Scientist: An arginine on a loop of EpsM, a putative bacterial acetyltransferase, borders a patch of leucines, valines and prolines. That site is the target of an 82-residue minibinder.

Target sequence: MPPEPHTNGRMPVLGLGAGGHAGVVIECLTLADRYAVVGLLDGAASELGPNRHGVPLLGGDEELPRLRATGIVHAFIGVGTPRNTDPRILLWGRLKELGFEVVSAVHPTAIVSSLATYGEGVTILARAVVNPQARLGQNVLINTGAIVEHDCQIGDHAHIASGAVLAGGVQVERGAFVGAGACIRPGIVIGAGAVVGTGAVVVKNVAAGSVVVGNPARPMAKQKPLLSMRAAS

Starting binder: SDDELVDLLLRMAAAYAEQNKSLSSPFRRALKRLLRRAGFSGSNEEVRRRYRKARRNRKRSRDDDDDDDDDDDDFDFDDDDD

Structure prediction before any mutation:
């Protein structure tokens, strides 16, 4: 049961990541008035100074075990994963291994149906819409202004980027990334770990692990091994 | 080291106090227990001095008056206990 937000009862929370997305999540948590973000951890801490976003920067994530041992129980993931979801999955695993609870951050301007469900550690940002019977897994990120229509299923660790629109009954499998402003036709399946490029218009299922771009979205042409990576366009 | 951990706890406590303008807090009690367990070798008076320094360092970044701090009364190892 979440504690009541009042002058002496806010729940202390640590954040993983100190970049711009962390600032967005801090704002979300602060507006909810149930949390006190007391520290951030980032691998670049030695380069970033003693504070970020008005919160102490305590070091890298190697500090997590000893901070957990002092009794801090709650954390959020403040990494936005602009190209794929792997960093969020790694941080989630680390937090759960150490016994942290991952708090959900739901912006007060988001519209989340009472008939939708979501797991632990979701982030639902400003003006996002999650309609009835949508089902969100753990560690899901529904970014600013994204629309998740009725009956969508969003797998663990998936990221629906800013302004993306999932029509009814869309399935986004574990760890998939739907790029900013993408539009997904009803009933489409976006396979596990797939990447849908910015602004893509998806009219056919997307195979697991693939990268699609364009209107209509098509698999991205492979590049020679020098850049043998996934790319968003 | 134990001193590094005490410093981290005090920085977190200072940040918490800024966000909770209250005379009592469950976090404050838990923090007191953690500081005792952390093997801190200084006196309670030394811990309070380090806490005040952490509070002042955060206020300096906000350009606030040094002596204007209501939350020091709520973070007191001596009054309570235990």

Colleague: Every structure and binding change here is a computational prediction, not an observation.

Scientist: The first mutant has Y16Q, S25T and F27M. Binder Tyr16 hydrogen-bonds to the backbone of that target arginine, Arg10, and lies against Pro12, Ala36 and Val38. Phe27 also meets target Pro12, while Ser25 has no lasting partner. Upgrade or downgrade?

Colleague: A large predicted downgrade, with no reliable placement on the target. Removing both rings probably leaves Pro12 poorly covered.

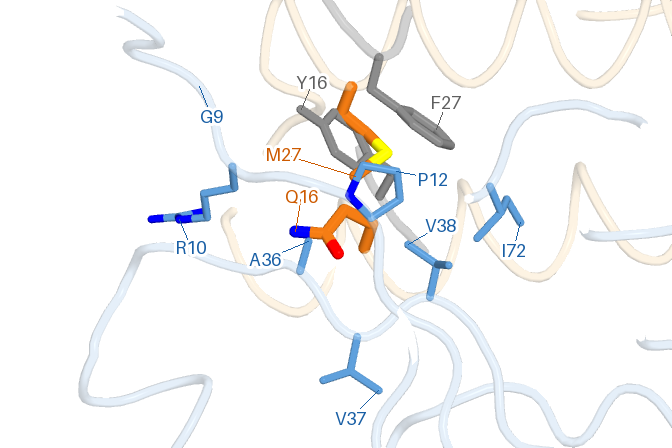
Y16Q and F27M near target Arg10, Pro12 and Val38, with old side chains gray, new ones orange and target residues blue. In every panel, a dashed line is a polar contact in that particular model; the text goes by what most predictions agree on, which may be fewer bonds.

Scientist: Next come L8K, P26S and F27Y. Leu8 rests on target Leu58 and Leu67, Phe27 on Pro12, and Pro26 has no regular contact. Can this out-bind the starting design?

Colleague: Yes, it is predicted to, and it becomes the current lead. Lys8 keeps Leu58 and adds a salt bridge to target Glu63, its greasy stem and charged tip plausibly suiting that boundary. Ser26 hydrogen-bonds to target Asn8, and Tyr27 stays on Pro12. Any of them could contribute.

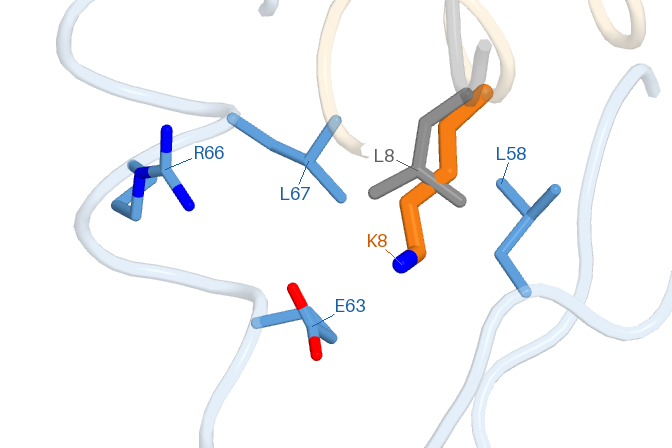
L8K beside target Leu58, Glu63, Arg66 and Leu67.

Scientist: In the third helix, Arg58 hydrogen-bonds to target Asn51 and the Gly54 backbone and leans on Pro56. Ser61 grazes Asn51, and Arg62 has no steady partner. How do R58W, S61E and R62L affect the favourability of binding?

Colleague: It goes up in the model, so all three join the current lead. Trp58 spreads across target Asn51, Gly54, Val55 and Pro56, where a broad ring may fit better than a flexible arginine. Glu61 reaches Pro50 and hydrogen-bonds to Asn51, while Leu62 just brushes Gly54. The credit can't be divided.

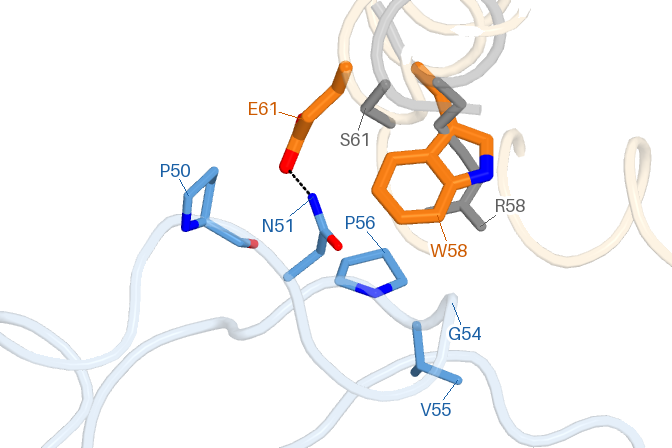
R58W and S61E against target Pro50, Asn51 and Gly54 to Pro56.

Scientist: Asn20 hydrogen-bonds to target Arg10, Leu34 covers Thr70, Gly71 and Ile72, and Asp67 has no lasting contact. Before I order N20Y, L34M and D67E, do they hurt?

Colleague: They are predicted to be essentially neutral, so the current lead stays. Tyr20 lies on target Arg10 and Ala36 and bonds to the Tyr35 backbone, Met34 keeps Thr70 and Ile72, and Glu67 remains unengaged. Binder Tyr16 loses Pro12 and Gln19 loses its bond to target Val37, perhaps cancelling any gain.

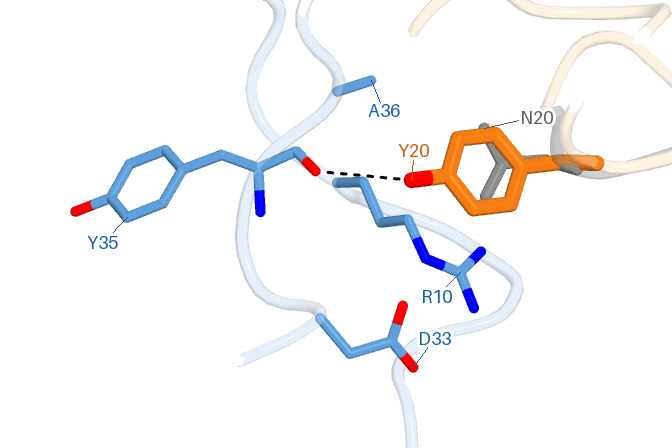
N20Y near target Arg10, Tyr35 and Ala36.

Scientist: In the current lead, Lys8 bonds to the target's Leu58 backbone and lies along Glu63. Leu9 and Leu34 both meet Thr70 and Ile72. Are K8R, L9F and L34F likely to hurt?

Colleague: Yes, severely; the model finds no dependable arrangement. Two rigid rings may crowd the surface the leucines share.

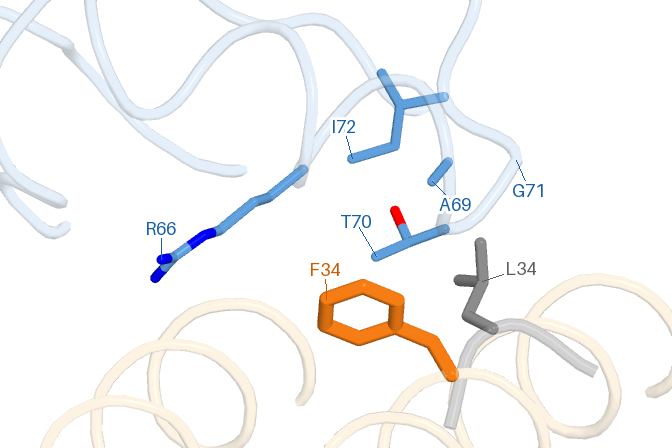
L34F beside target Thr70, Gly71 and Ile72.

Scientist: Leu5 sits on target Arg66, Leu67 and Thr70, Lys8 on Leu58 and Glu63, and Arg37 on Thr70. Would L5I, K8M and R37E make binding worse or better?

Colleague: Much worse, by prediction, and the binder's position becomes uncertain. Met8 gives up the charge beside target Glu63, but the starting design docks with leucine there, so the other swaps may matter too.

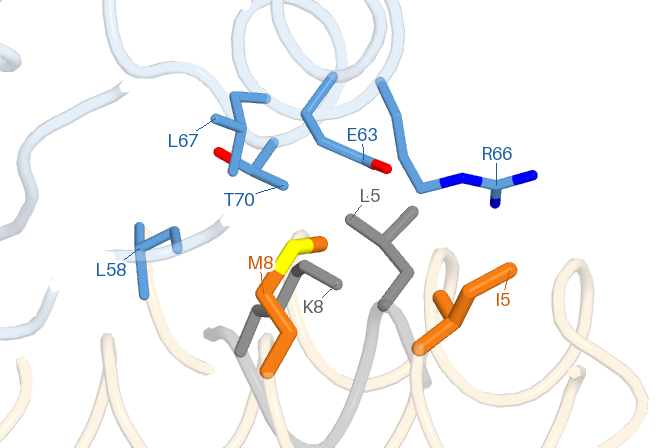
K8M and L5I near target Leu58, Glu63, Arg66 and Leu67.

Scientist: Arg11 hydrogen-bonds to the backbones of target Pro50 and Leu57 and rests on Pro56. Gln19 bonds to the Val37 backbone, and Arg37 meets Thr70. Are R11E, Q19M and R37I an upgrade?

Colleague: A steep computed downgrade, without a trustworthy pose. Backbone carbonyls accept hydrogen bonds, and neither glutamate nor methionine has a side-chain donor to offer, which may explain it.

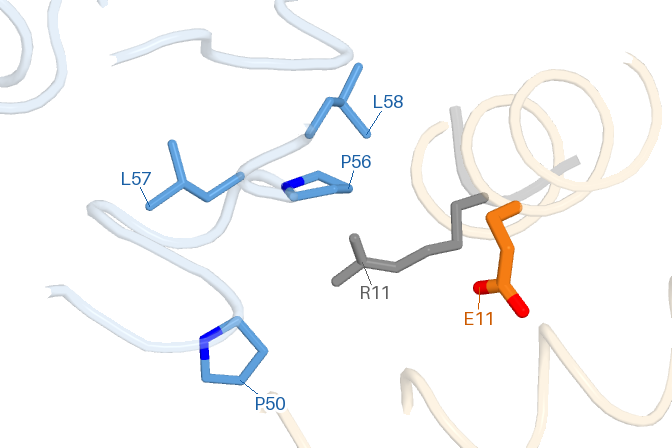
R11E, laid onto the earlier design's pose, near target Pro50, Pro56 and Leu57.

Scientist: Consider R11I, M12L and E61Y. Arg11 holds those two backbone bonds, Met12 nestles among target Leu14, Val38, Leu58 and Ile72, and Glu61 meets Pro50 and Asn51. Can this beat the current lead?

Colleague: No, it is predicted to fall far short, with no settled docking. Isoleucine cannot replace arginine's bonds, and leucine may lack methionine's reach into that hydrophobic cluster.

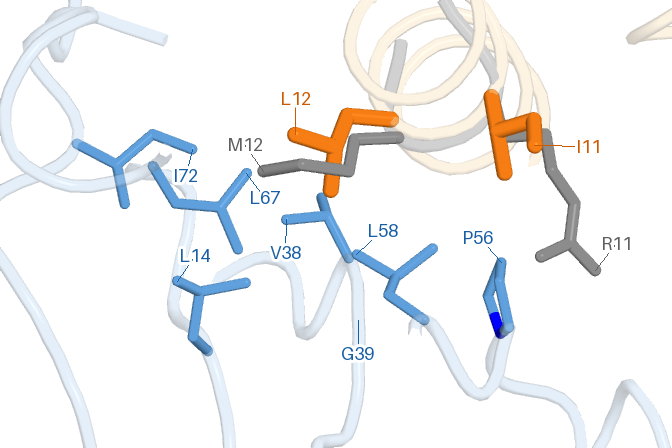
M12L and R11I near target Leu14, Val38, Pro56 and Leu58.

Scientist: Lys8 lies on target Leu58 and Glu63, Arg11 links Pro50 and Leu57, and Ala15 sits against Pro56. What do K8L, R11M and A15R do to binding?

Colleague: Its computed favourability drops sharply, and the pose is unresolved. Leu8 merely restores the starting residue, so I suspect the lost Arg11 bonds or the bulk of Arg15.

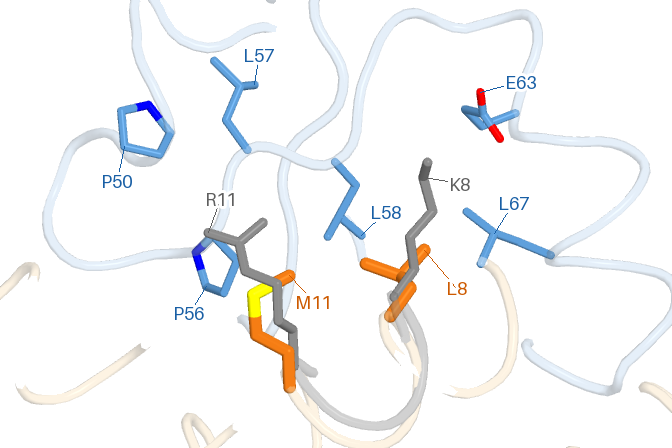
K8L and R11M, laid onto the earlier design's pose, near target Pro50, Leu57, Leu58 and Glu63.

Scientist: Do L9K, R11Y and A15V hurt? Leu9 covers target Thr70 and Ile72, while Arg11 and Ala15 share Pro56.

Colleague: Yes, predicted binding suffers badly, leaving no credible complex. Lys9 brings charge to a greasy contact, tyrosine probably cannot span both of Arg11's backbone partners, and valine may crowd Pro56.

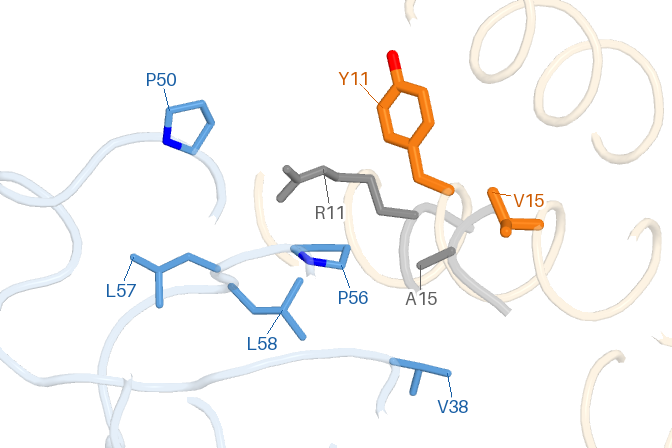
R11Y and A15V, laid onto the earlier design's pose, near target Pro50, Pro56 and Leu57.

Scientist: Leu9 and Met12 share target Ile72, and Ala15 touches Pro56. Are L9I, M12F and A15E likely to weaken the interaction?

Colleague: Greatly, the model suggests, and it cannot place this mutant reliably. Ile9 and Phe12 stay hydrophobic but change shape, while Glu15 adds charge against a proline. Any could spoil a close fit.

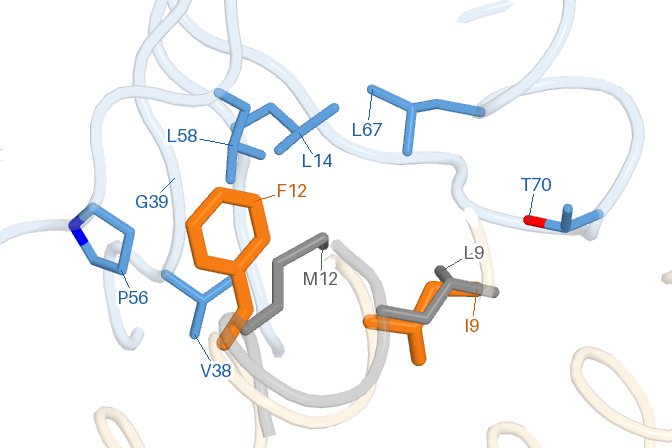
M12F and L9I, laid onto the earlier design's pose, near target Leu14, Val38, Leu58 and Thr70.

Scientist: Gln19 bonds to the target's Val37 backbone, and Leu34 and Arg37 share Thr70. Better or worse with Q19M, L34I and R37Y?

Colleague: Far worse in the prediction, with the docking in doubt. Met19 forfeits the side-chain bond, and isoleucine's early branch may fit where Leu34 sits less well than methionine does.

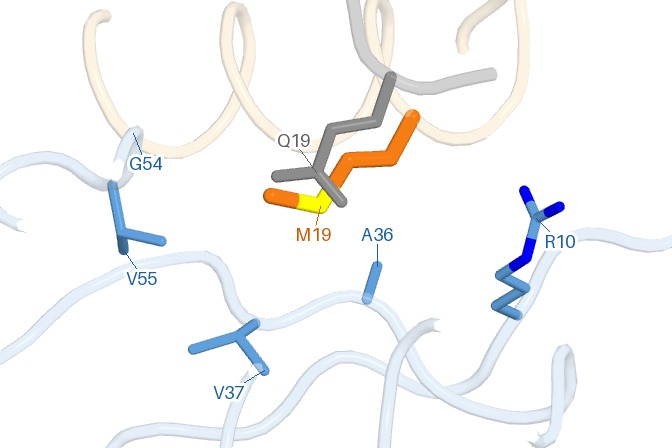
Q19M near target Arg10, Ala36 and Val37.

Scientist: Leu9 touches target Thr70 and Ile72, Gln19 bonds to Val37, and Asn20 to Arg10. Upgrade or downgrade for L9T, Q19Y and N20E?

Colleague: A large predicted downgrade, with no convincing pose. Glu20 could in principle pair with target Arg10, but the smaller Thr9 and bulkier Tyr19 may undermine the helix's fit.

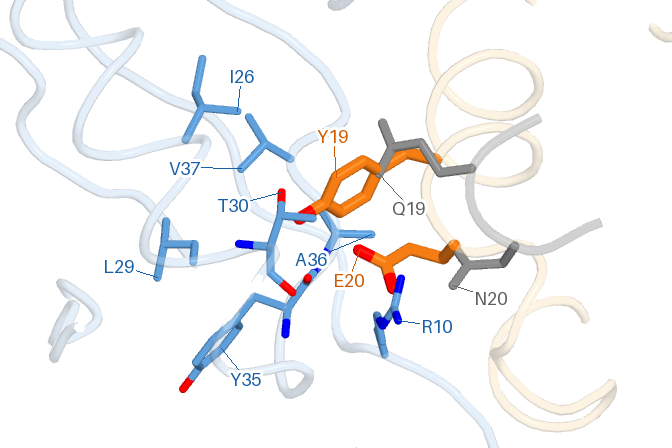
Q19Y and N20E, laid onto the earlier design's pose, near target Arg10, Tyr35 and Val37.

Scientist: Asp2 skims target Arg66, Arg37 rests on Thr70, and Ala38 grazes it. Can D2E, R37K and A38Q out-bind the current lead?

Colleague: No, the mutant is predicted to fall well short. None of the new residues holds a lasting contact. Binder Leu5 loses target Leu67, Met12 loses Ile72, and Lys8 nears the like-charged Arg66, suggesting that the first helix sits less snugly.

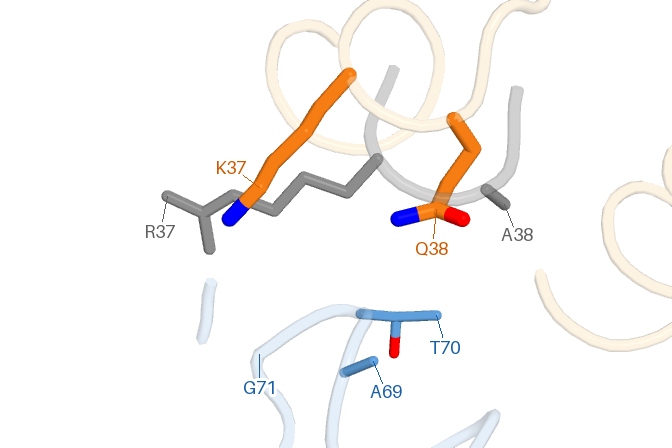
R37K and A38Q near target Ala69, Thr70 and Gly71.

Scientist: Leu5 and Leu34 flank target Thr70, and Glu61 bonds to Asn51. How does binding respond to L5Q, L34K and E61R?

Colleague: It plunges in the model, and no clear pose emerges. Polar replacements for both leucines probably weaken the hydrophobic contact around target Leu67 and Ile72.

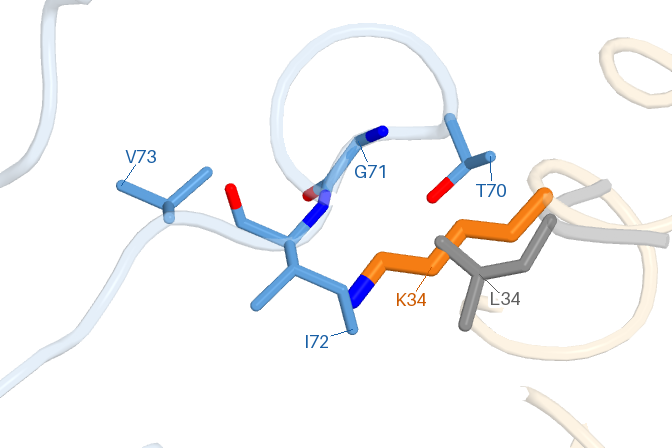
L34K, laid onto the earlier design's pose, beside target Thr70, Gly71 and Ile72.

Scientist: Ser1 bonds through its backbone to target Arg66, Leu9 covers Thr70 and Ile72, and Arg37 meets Thr70. Do S1R, L9H and R37K hurt?

Colleague: Yes, predicted binding suffers heavily. Yet Arg1 keeps the backbone bond, His9 bonds to Thr70 and touches Ile72, and Lys37 stays on Thr70. The contacts don't explain the drop.

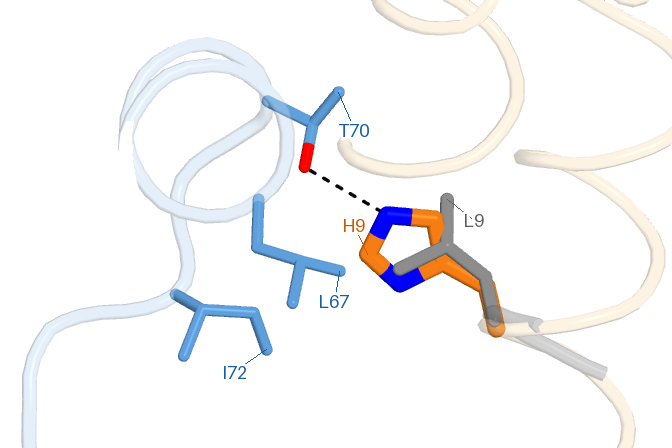
L9H beside target Leu67, Thr70 and Ile72.

Scientist: Which design is best overall?

Colleague: The one carrying L8K, P26S, F27Y, R58W, S61E and R62L, predicted to bind far better than the start, with a confidently modelled interface.

Final binder: SDDELVDKLLRMAAAYAEQNKSLSSSYRRALKRLLRRAGFSGSNEEVRRRYRKARRNWKRELDDDDDDDDDDDDFDFDDDDD

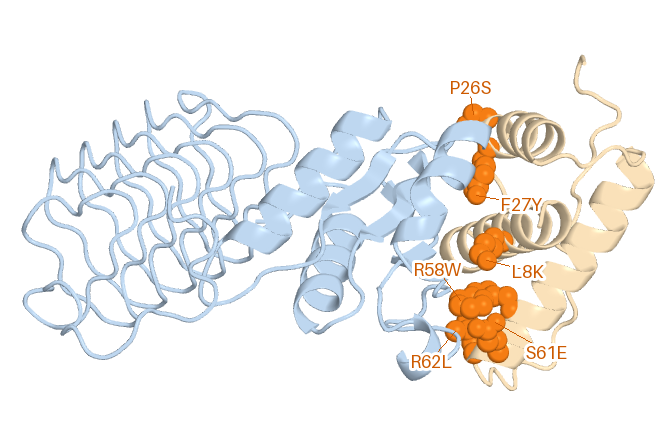
The final complex, with the target pale blue, the binder pale orange and side chains that differ from the start as orange spheres.

Scientist: So what does this target want?

Colleague: The predictions favor binder Leu5, Leu9, Met12 and Leu34 over the hydrophobic surface around target Leu58, Leu67 and Ile72, with Lys8 at its acidic edge. Arg11 and Gln19 supply bonds to the target's backbone, Tyr16 and Tyr27 cover its Pro12, and small Ala15 and broad Trp58 meet its Pro56, with Glu61 bonding to its Asn51.

Binder positions 20 and 34 appear to tolerate tyrosine and methionine together. Every mutant replacing Leu9, Arg11, Met12, Ala15, Gln19 or Arg37 fares far worse, though swaps always come in threes, so individual blame is uncertain. The predictions argue against removing the backbone-binding donors, enlarging Ala15, or adding charge or rigid bulk to the hydrophobic centre.